# A nanobody against a betaproteobacterial thioesterase domain

The starting design was a 116-residue nanobody modelled against a thioesterase domain-containing protein from Betaproteobacteria.

Target sequence: MLGAMLDDVTAVLVTATLEPGAFCATLSLNTSFLAPAGVGTLNGRASFERRGANICNVRGEIWQGDTLVASAAAVCMVRRPRQAAAQVRPDR

Starting nanobody: EVQLVESGGGLVQAGGSLRLSCAASGSSSRIYGIGWYRQAPGKQRVVVASILLYGLLLYSNSVKGRFTISRDNAKNTVYLQMNSLKPEDTAVYYCWLYDSSHTHYWGQGTQVTVSS

This is the structural model for those sequences.
Amino acid sequence: MLGAMLDDVTAVLVTATLEPGAFCATLSLNTSFLAPAGVGTLNGRASFERRGANICNVRGEIWQGDTLVASAAAVCMVRRPRQAAAQVRPDR
Amino acid sequence: EVQLVESGGGLVQAGGSLRLSCAASGSSSRIYGIGWYRQAPGKQRVVVASILLYGLLLYSNSVKGRFTISRDNAKNTVYLQMNSLKPEDTAVYYCWLYDSSHTHYWGQGTQVTVSS
């Protein structure tokens, strides 16, 4: 579960910075599980370690309160398919 | 399917404030992100602020400290409080929603014009 959360939060950070139709494909995700999570809210953090035109290095973290529960180093490839996301249009 | 409706745009003096609203209707898969992009004339559409999964907030550097994104408890409405507005904030502001099916939804946009 934490690994999927880290994959999601790193990928969504990249996707949220891209133009319409572009998306992030995760090439690798190296996770560390650092502390147990209790009952309650988990918060995600993500930041670019390096942002290239086609390859991004992204750090992801899952926190509970002040405790870092898990972290990941992700390598993401930016995909810009010609019409893969054509159903979303900013001018509509 | 989701529809996004922006409101709150207009003309404002530099140093002033505006609050944008985006009401989402319909249904989608799990929401991964909701927020705001803007497009100035002759430029690419770029992120302004977003609420992403697991409480992650994203602000562009140019608006950090001046703009605040927030979400209504009733959900499906996201706000952008824009303070200390500058002429370079002039743009069409688009509401954006991204879900777990990797579908992007966009509103029609609302014009914000900041006069000096």
């Amino acid at each position: 579960m934490l690994g999927a959360m880290l994959d999601d939060v790193t990928a969504v950070l990249v996707t949220a910075t891209l133009e319409p139709g572009a998306f992030c494909a995760t090439l690798s995700l190296n996770t560390s599980f650092l502390a147990p999570a209790g009952v309650g809210t988990l918060n995600g953090r993500a930041s670019f370690e390096r942002r290239g035109a086609n390859i991004c290095n992204v750090r992801g973290e899952i926190w509970q309160g002040d405790t870092l529960v898990a972290s990941a180093a992700a390598v993401c490839m930016v995909r810009r398919p010609r019409q893969a996301a054509a159903q979303v249009r900013p001018d509509r | 399917e989701v529809q996004l409706v922006e409101s709150g745009g207009g003309l404002v003096q530099a140093g002033g404030s505006l609050r944008l609203s985006c009401a989402a209707s319909g249904s989608s898969s799990r929401i991964y992100g909701i927020g705001w992009y803007r497009q100035a004339p002759g430029k690419q559409r770029v992120v302004v602020a977003s609420i992403l999964l697991y409480g992650l907030l994203l602000y562009s550097n140019s608006v950090k400290g001046r703009f605040t994104i927030s979400r209504d408890n009733a959900k499906n409405t996201v706000y952008l409080q824009m303070n200390s507005l500058k002429p370079e904030d002039t743009a069409v502001y688009y509401c954006w929603l991204y879900d777990s099916s990797h579908t992007h939804y966009w509103g029609q946009g609302t014009q914000v014009t900041v006069s000096s």

Residues are numbered sequentially along each chain, not by an antibody scheme. All structures and binding outcomes here were computed, not measured.

The nanobody sat across a helical face of the target and the strand beside it. In CDR2, L52, L53, L56 and L58 covered the target's D8, V9, V12, A16 and R45, while Y54 reached the target's M5 and N43 and made a backbone hydrogen bond with its G44. CDR3 placed W96 and Y98 against the target's V12, T15 and A16. From the framework, Y37 hydrogen-bonded to the backbone of the target's A16, and other residues met its P20 and C-terminal tail.

Each mutant was built from, and compared with, the best design so far, called the working design.

## CDR2 along the helix and strand

The first mutant was G55T+Y105N. G55, in CDR2, only grazed the target's N43 and G44, and Y105, in CDR3, made no lasting contact. The mutant was predicted to perform far worse than the working design, and it could not be placed reliably on the target. Glycine allows backbone angles that threonine resists, so the loop may have been strained, but the two edits cannot be separated.

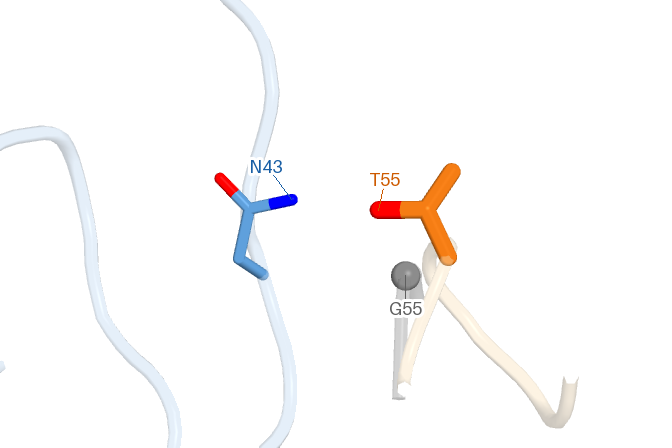
G55T laid onto the earlier design's pose near target N43, with the old side chain gray, the new one orange and target residues blue. These views use one predicted model apiece and draw its polar contacts as dashes; the description keeps to bonds found in a majority of the models.

L52W replaced a CDR2 leucine that rested on the target's V12 and A16. The prediction classed this edit as affinity-reducing. No dependable binding arrangement emerged, perhaps because an indole is too bulky for a position so close to the helix.

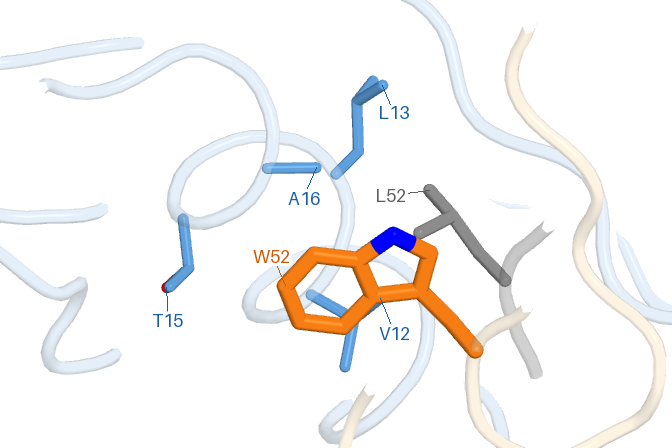
L52W beside target V12, L13, T15 and A16.

L53Y altered the next residue, which lay against the target's D8. For predicted binding, it was very harmful. The mutant again lacked a credible placement, suggesting that a long, rigid ring did not fit here.

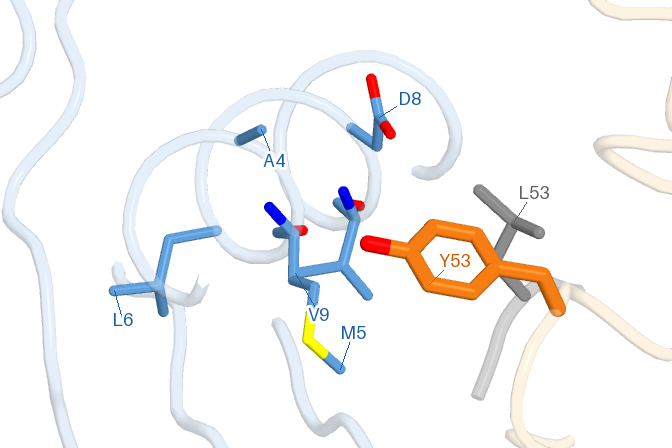
L53Y laid onto the earlier design's pose, with target A4, M5, L6, D8 and V9.

L53I exchanged the same leucine, next to the target's D8, for its isomer. The computed binding outlook was strongly positive. The nanobody shifted on the target, I53 touched V12 as well as D8, and Y32 of CDR1 also reached V12. Isoleucine branches closer to the backbone, which may have let the loop settle more snugly on the helix. L53I was carried forward.

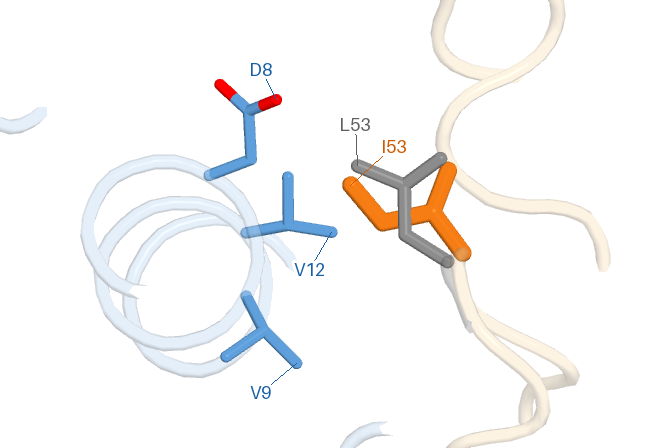
L53I with target D8, V9 and V12.

## CDR3 and the neighboring CDR2 contacts

H104N changed a CDR3 histidine that brushed the target's T15 and A22. Introducing it left predicted affinity about the same. N104 had no persistent contact. Elsewhere the binder's Y32 gained the target's D8, while I53 lost V12 and Y54 stopped resting against D8. The histidine seemed to contribute little, and the edit was not kept.

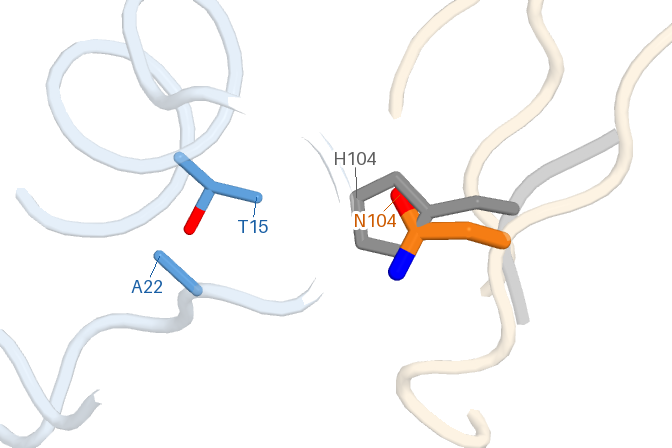
H104N near target T15 and A22.

G55A+W96F combined an edit at the glycine skirting the target's N43 and G44 with one at the CDR3 tryptophan covering A16. With these installed, the nanobody was expected to be a far inferior binder. A55 still grazed N43, but F96 no longer held contact with the target. The smaller ring may have fallen short of the helix, although losing the glycine could also account for the result.

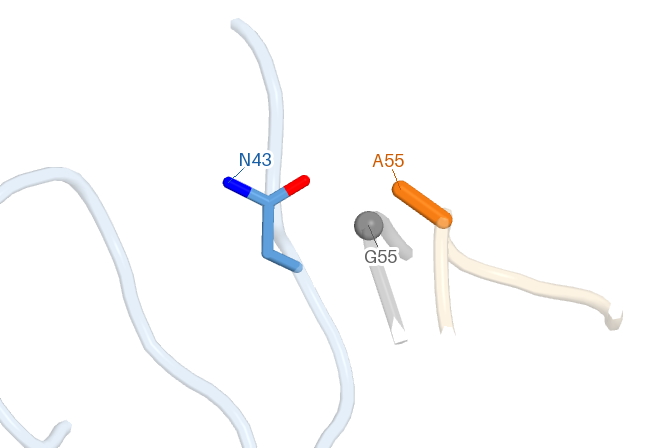
G55A beside target N43.

Y54I removed a CDR2 tyrosine that now lay against the target's M5 and D8, hydrogen-bonded to D8 and paired with the backbone of G44. This mutant performed far worse than the working design in the prediction, with no trustworthy position on the target. Isoleucine offers neither the ring nor the hydroxyl, and its branching may also have disturbed the backbone pairing.

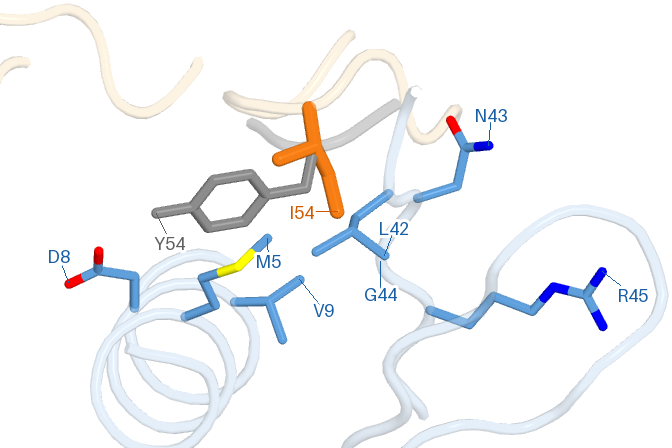
Y54I laid onto the earlier design's pose, with target M5, D8, V9 and L42 through R45.

L58Y+Y98F changed a leucine touching the target's L13 and A16 and a CDR3 tyrosine touching T15. The pair was computed to be affinity-enhancing. Y58 spanned L13 and T17, F98 stayed on T15, and the binder's framework V47 gained the target's A16. A larger ring at 58 and a less polar one at 98 could both suit this largely nonpolar face, but this mutant could not apportion the credit. Both edits joined L53I in the working design.

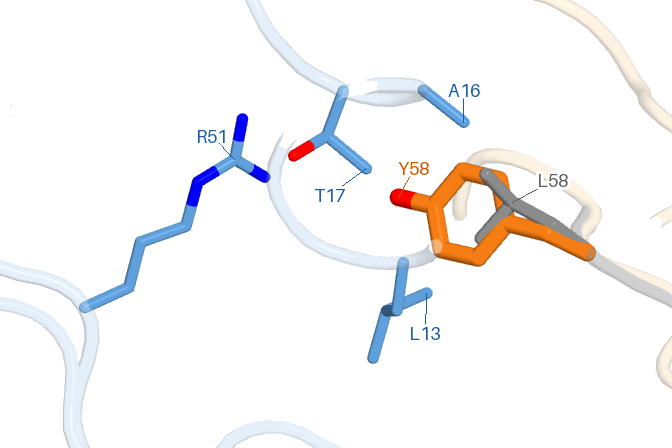
L58Y with target L13, A16, T17 and R51.

W96Y+F98H altered the CDR3 rings lying on the target's A16 and T15, respectively. For modelled binding, the combination was very harmful. The nanobody took up a different position, in which H98 hydrogen-bonded to the target's D8 and Y96 had no stable contact. The new bond apparently did not make up for the lost nonpolar cover, though either edit could have driven the change.

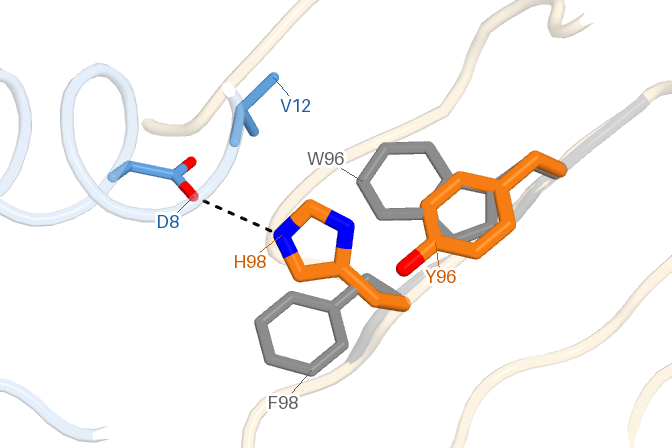
W96Y+F98H near target D8 and V12, with the old binder laid onto the new pose.

## CDR2 between the helix and the strand

I53D replaced an isoleucine that, in the current working design, only lightly touched the target's V9 and V12. Its predicted binding outlook was strongly negative, and no convincing complex formed in the model. A carboxylate would be poorly suited to sit beside two valines and the acidic D8. Even a residue with few contacts can be constrained by its surroundings.

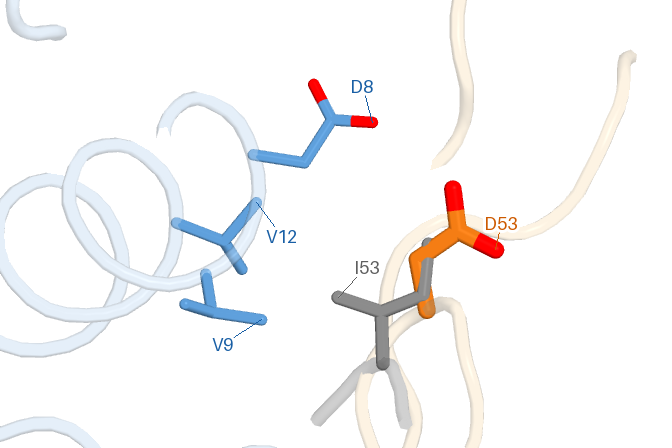
I53D with target D8, V9 and V12.

L56F enlarged a leucine lying between the target's V9 on the helix and R45 on the strand. Introducing it increased predicted affinity. F56 kept those neighbors and added L13, G44 and A46. The binder's Y54 gained the target's N43 and F98 gained V12, while Y32 lost V12. The flat, nonpolar ring probably filled the space between helix and strand more completely. L56F was carried forward.

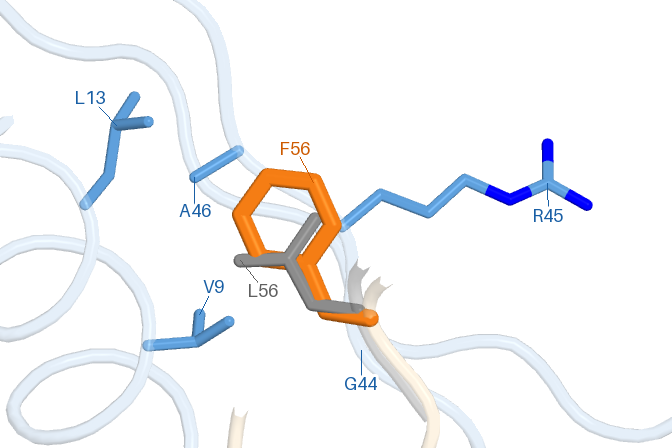
L56F among target V9, L13, G44, R45 and A46.

F56Y+H102Y added a hydroxyl to that well-surrounded ring and replaced a CDR3 histidine that skimmed the target's R89. With both installed, the nanobody was predicted to be a much poorer binder. Y56 kept R45 and A46 and hydrogen-bonded to the A46 backbone, but lost V9, L13 and G44. Y102 made no consistent contact, and several other helix contacts rearranged. The hydroxyl may have drawn the ring away from the helix, although H102Y cannot be ruled out as a cause.

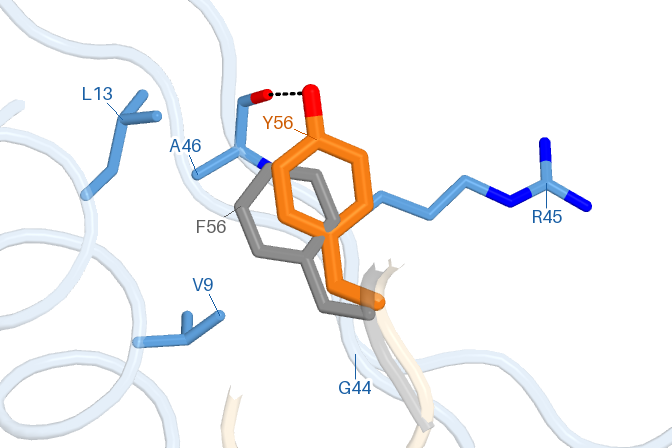
F56Y with target V9, L13, G44, R45 and A46.

Y54L+G55S changed the tyrosine engaging the target's M5, D8, N43 and G44, together with the glycine that grazed the strand. The mutant was modelled as performing worse than the working design. L54 kept M5, N43 and the backbone bond to G44, and S55 just reached N43. However, both position 54 and the binder's Y32 lost their contacts and hydrogen bonds with D8. Leaving that aspartate without these partners is a plausible cause, as is the loss of glycine's flexibility.

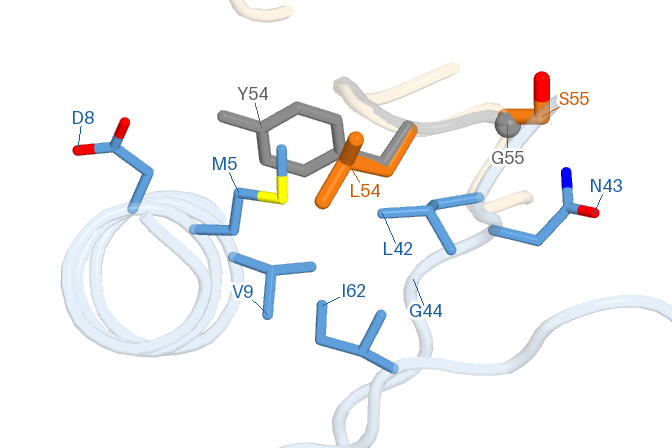
Y54L+G55S with target M5, D8, V9, L42, N43, G44 and I62.

## The rings facing the helix

F98Y restored the original tyrosine at the CDR3 position touching the target's V12 and T15. The prediction marked it as affinity-reducing. Y98 touched the same residues, but the binder's Y37 lost a hydrogen bond to the backbone of the target's L18. The local contacts do not explain the result, though the hydroxyl may have nudged the interface. This single edit supported phenylalanine at 98 in its own right.

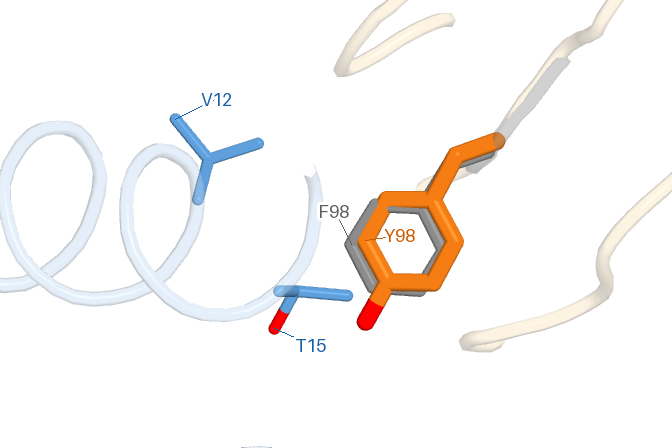
F98Y against target V12 and T15.

F56N put a small amide in place of the ring contacting the target's V9, L13 and G44 through A46. For predicted binding, it was harmful. N56 kept V9 and R45 and hydrogen-bonded to the A46 backbone, but gave up L13 and G44. The binder's Y32 and Y54 also loosened their hold on the target's D8. As with tyrosine, a bond to A46 came with less nonpolar contact, suggesting that filling this space mattered more.

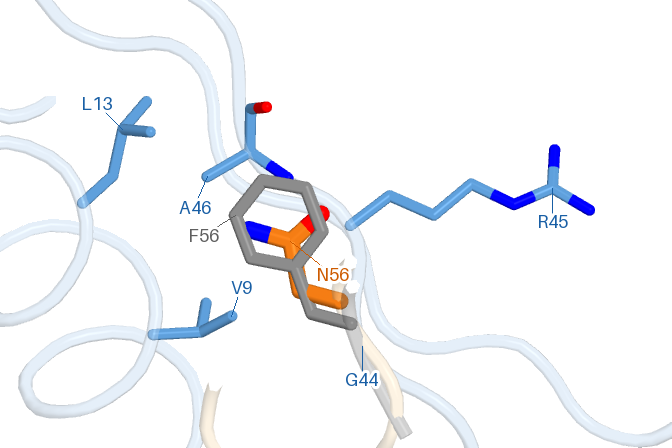
F56N with target V9, L13, G44, R45 and A46.

Y54F+F98Y removed the hydroxyl from the ring bonded to the target's D8 and added one to the ring on V12 and T15. The computed binding outlook was negative. F54 retained the tyrosine's neighbors and backbone bond and gained V9, but could not hydrogen-bond to D8. Y98 kept its contacts, while the binder's Y32 and Y37 lost their bonds to D8 and L18, respectively. Since F98Y alone was already unfavorable, the cost of Y54F remained uncertain.

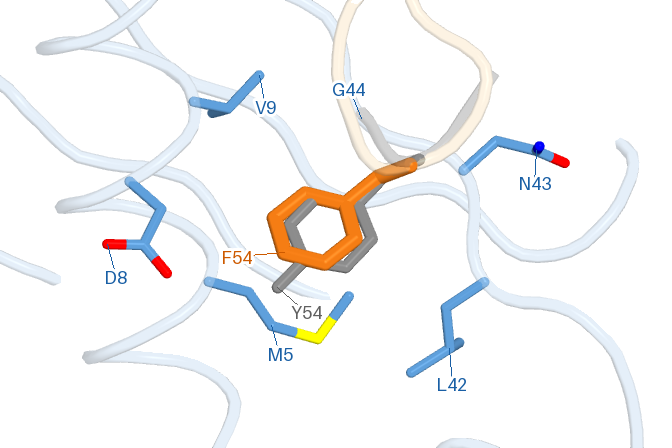
Y54F with target M5, D8, V9, L42, N43 and G44.

Y54Q+W96L replaced the tyrosine bridging the target's helix and strand and the tryptophan over A16. Introducing them greatly decreased predicted affinity, and the model found no reliable way to seat the nanobody. Losing broad rings at two separate parts of the interface probably removed too much contact, but neither edit was tested alone.

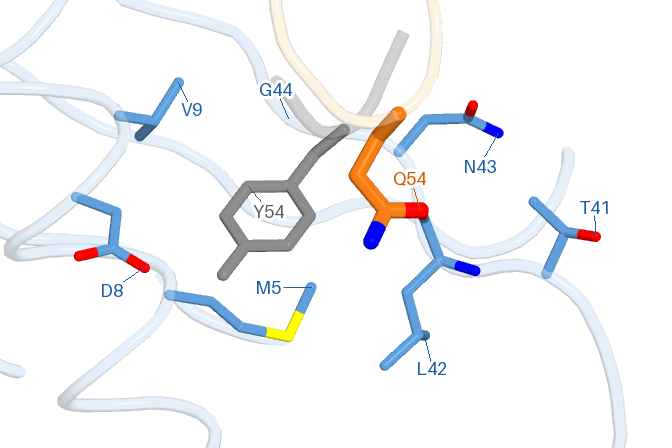
Y54Q laid onto the earlier design's pose, with target M5, D8, V9 and T41 through G44.

## The interface as a whole

The best design carried L53I+L56F+L58Y+Y98F. It was predicted to bind far better than the starting nanobody, with a confidently modelled interface.

Final nanobody: EVQLVESGGGLVQAGGSLRLSCAASGSSSRIYGIGWYRQAPGKQRVVVASILIYGFLYYSNSVKGRFTISRDNAKNTVYLQMNSLKPEDTAVYYCWLFDSSHTHYWGQGTQVTVSS

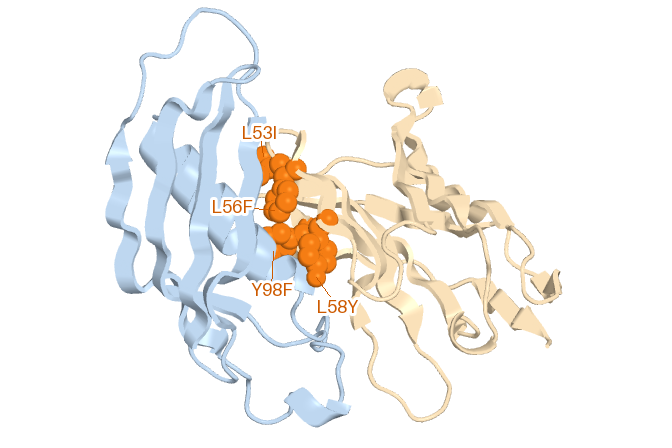
The final complex, with the target pale blue, the binder pale orange and side chains that differ from the start as orange spheres.

The predictions favor a binder that covers the target's helical face from V9 to T17 with well-fitted, mostly nonpolar side chains. On the binder, that means leucine over tryptophan at 52, phenylalanine at 56 to bridge helix and strand, and phenylalanine over tyrosine at 98. Isoleucine is favored at 53, where it may shape the loop more than it contacts the target. Y58 suits the target's L13 and T17, though it was never tested alone.

The modelled hydrogen bonds worth preserving lie around that patch: the binder's Y32 and Y54 to the target's D8, the Y54 backbone to G44, and Y37 to the backbone of A16 and L18. The predictions also favor keeping the binder's Y54, G55 and W96, with the caveat that the last two were only changed alongside other edits. They argue against bulky rings at 52 or 53, a negative charge at 53, and polar groups at 56 or 98, even when those groups offer a new hydrogen bond.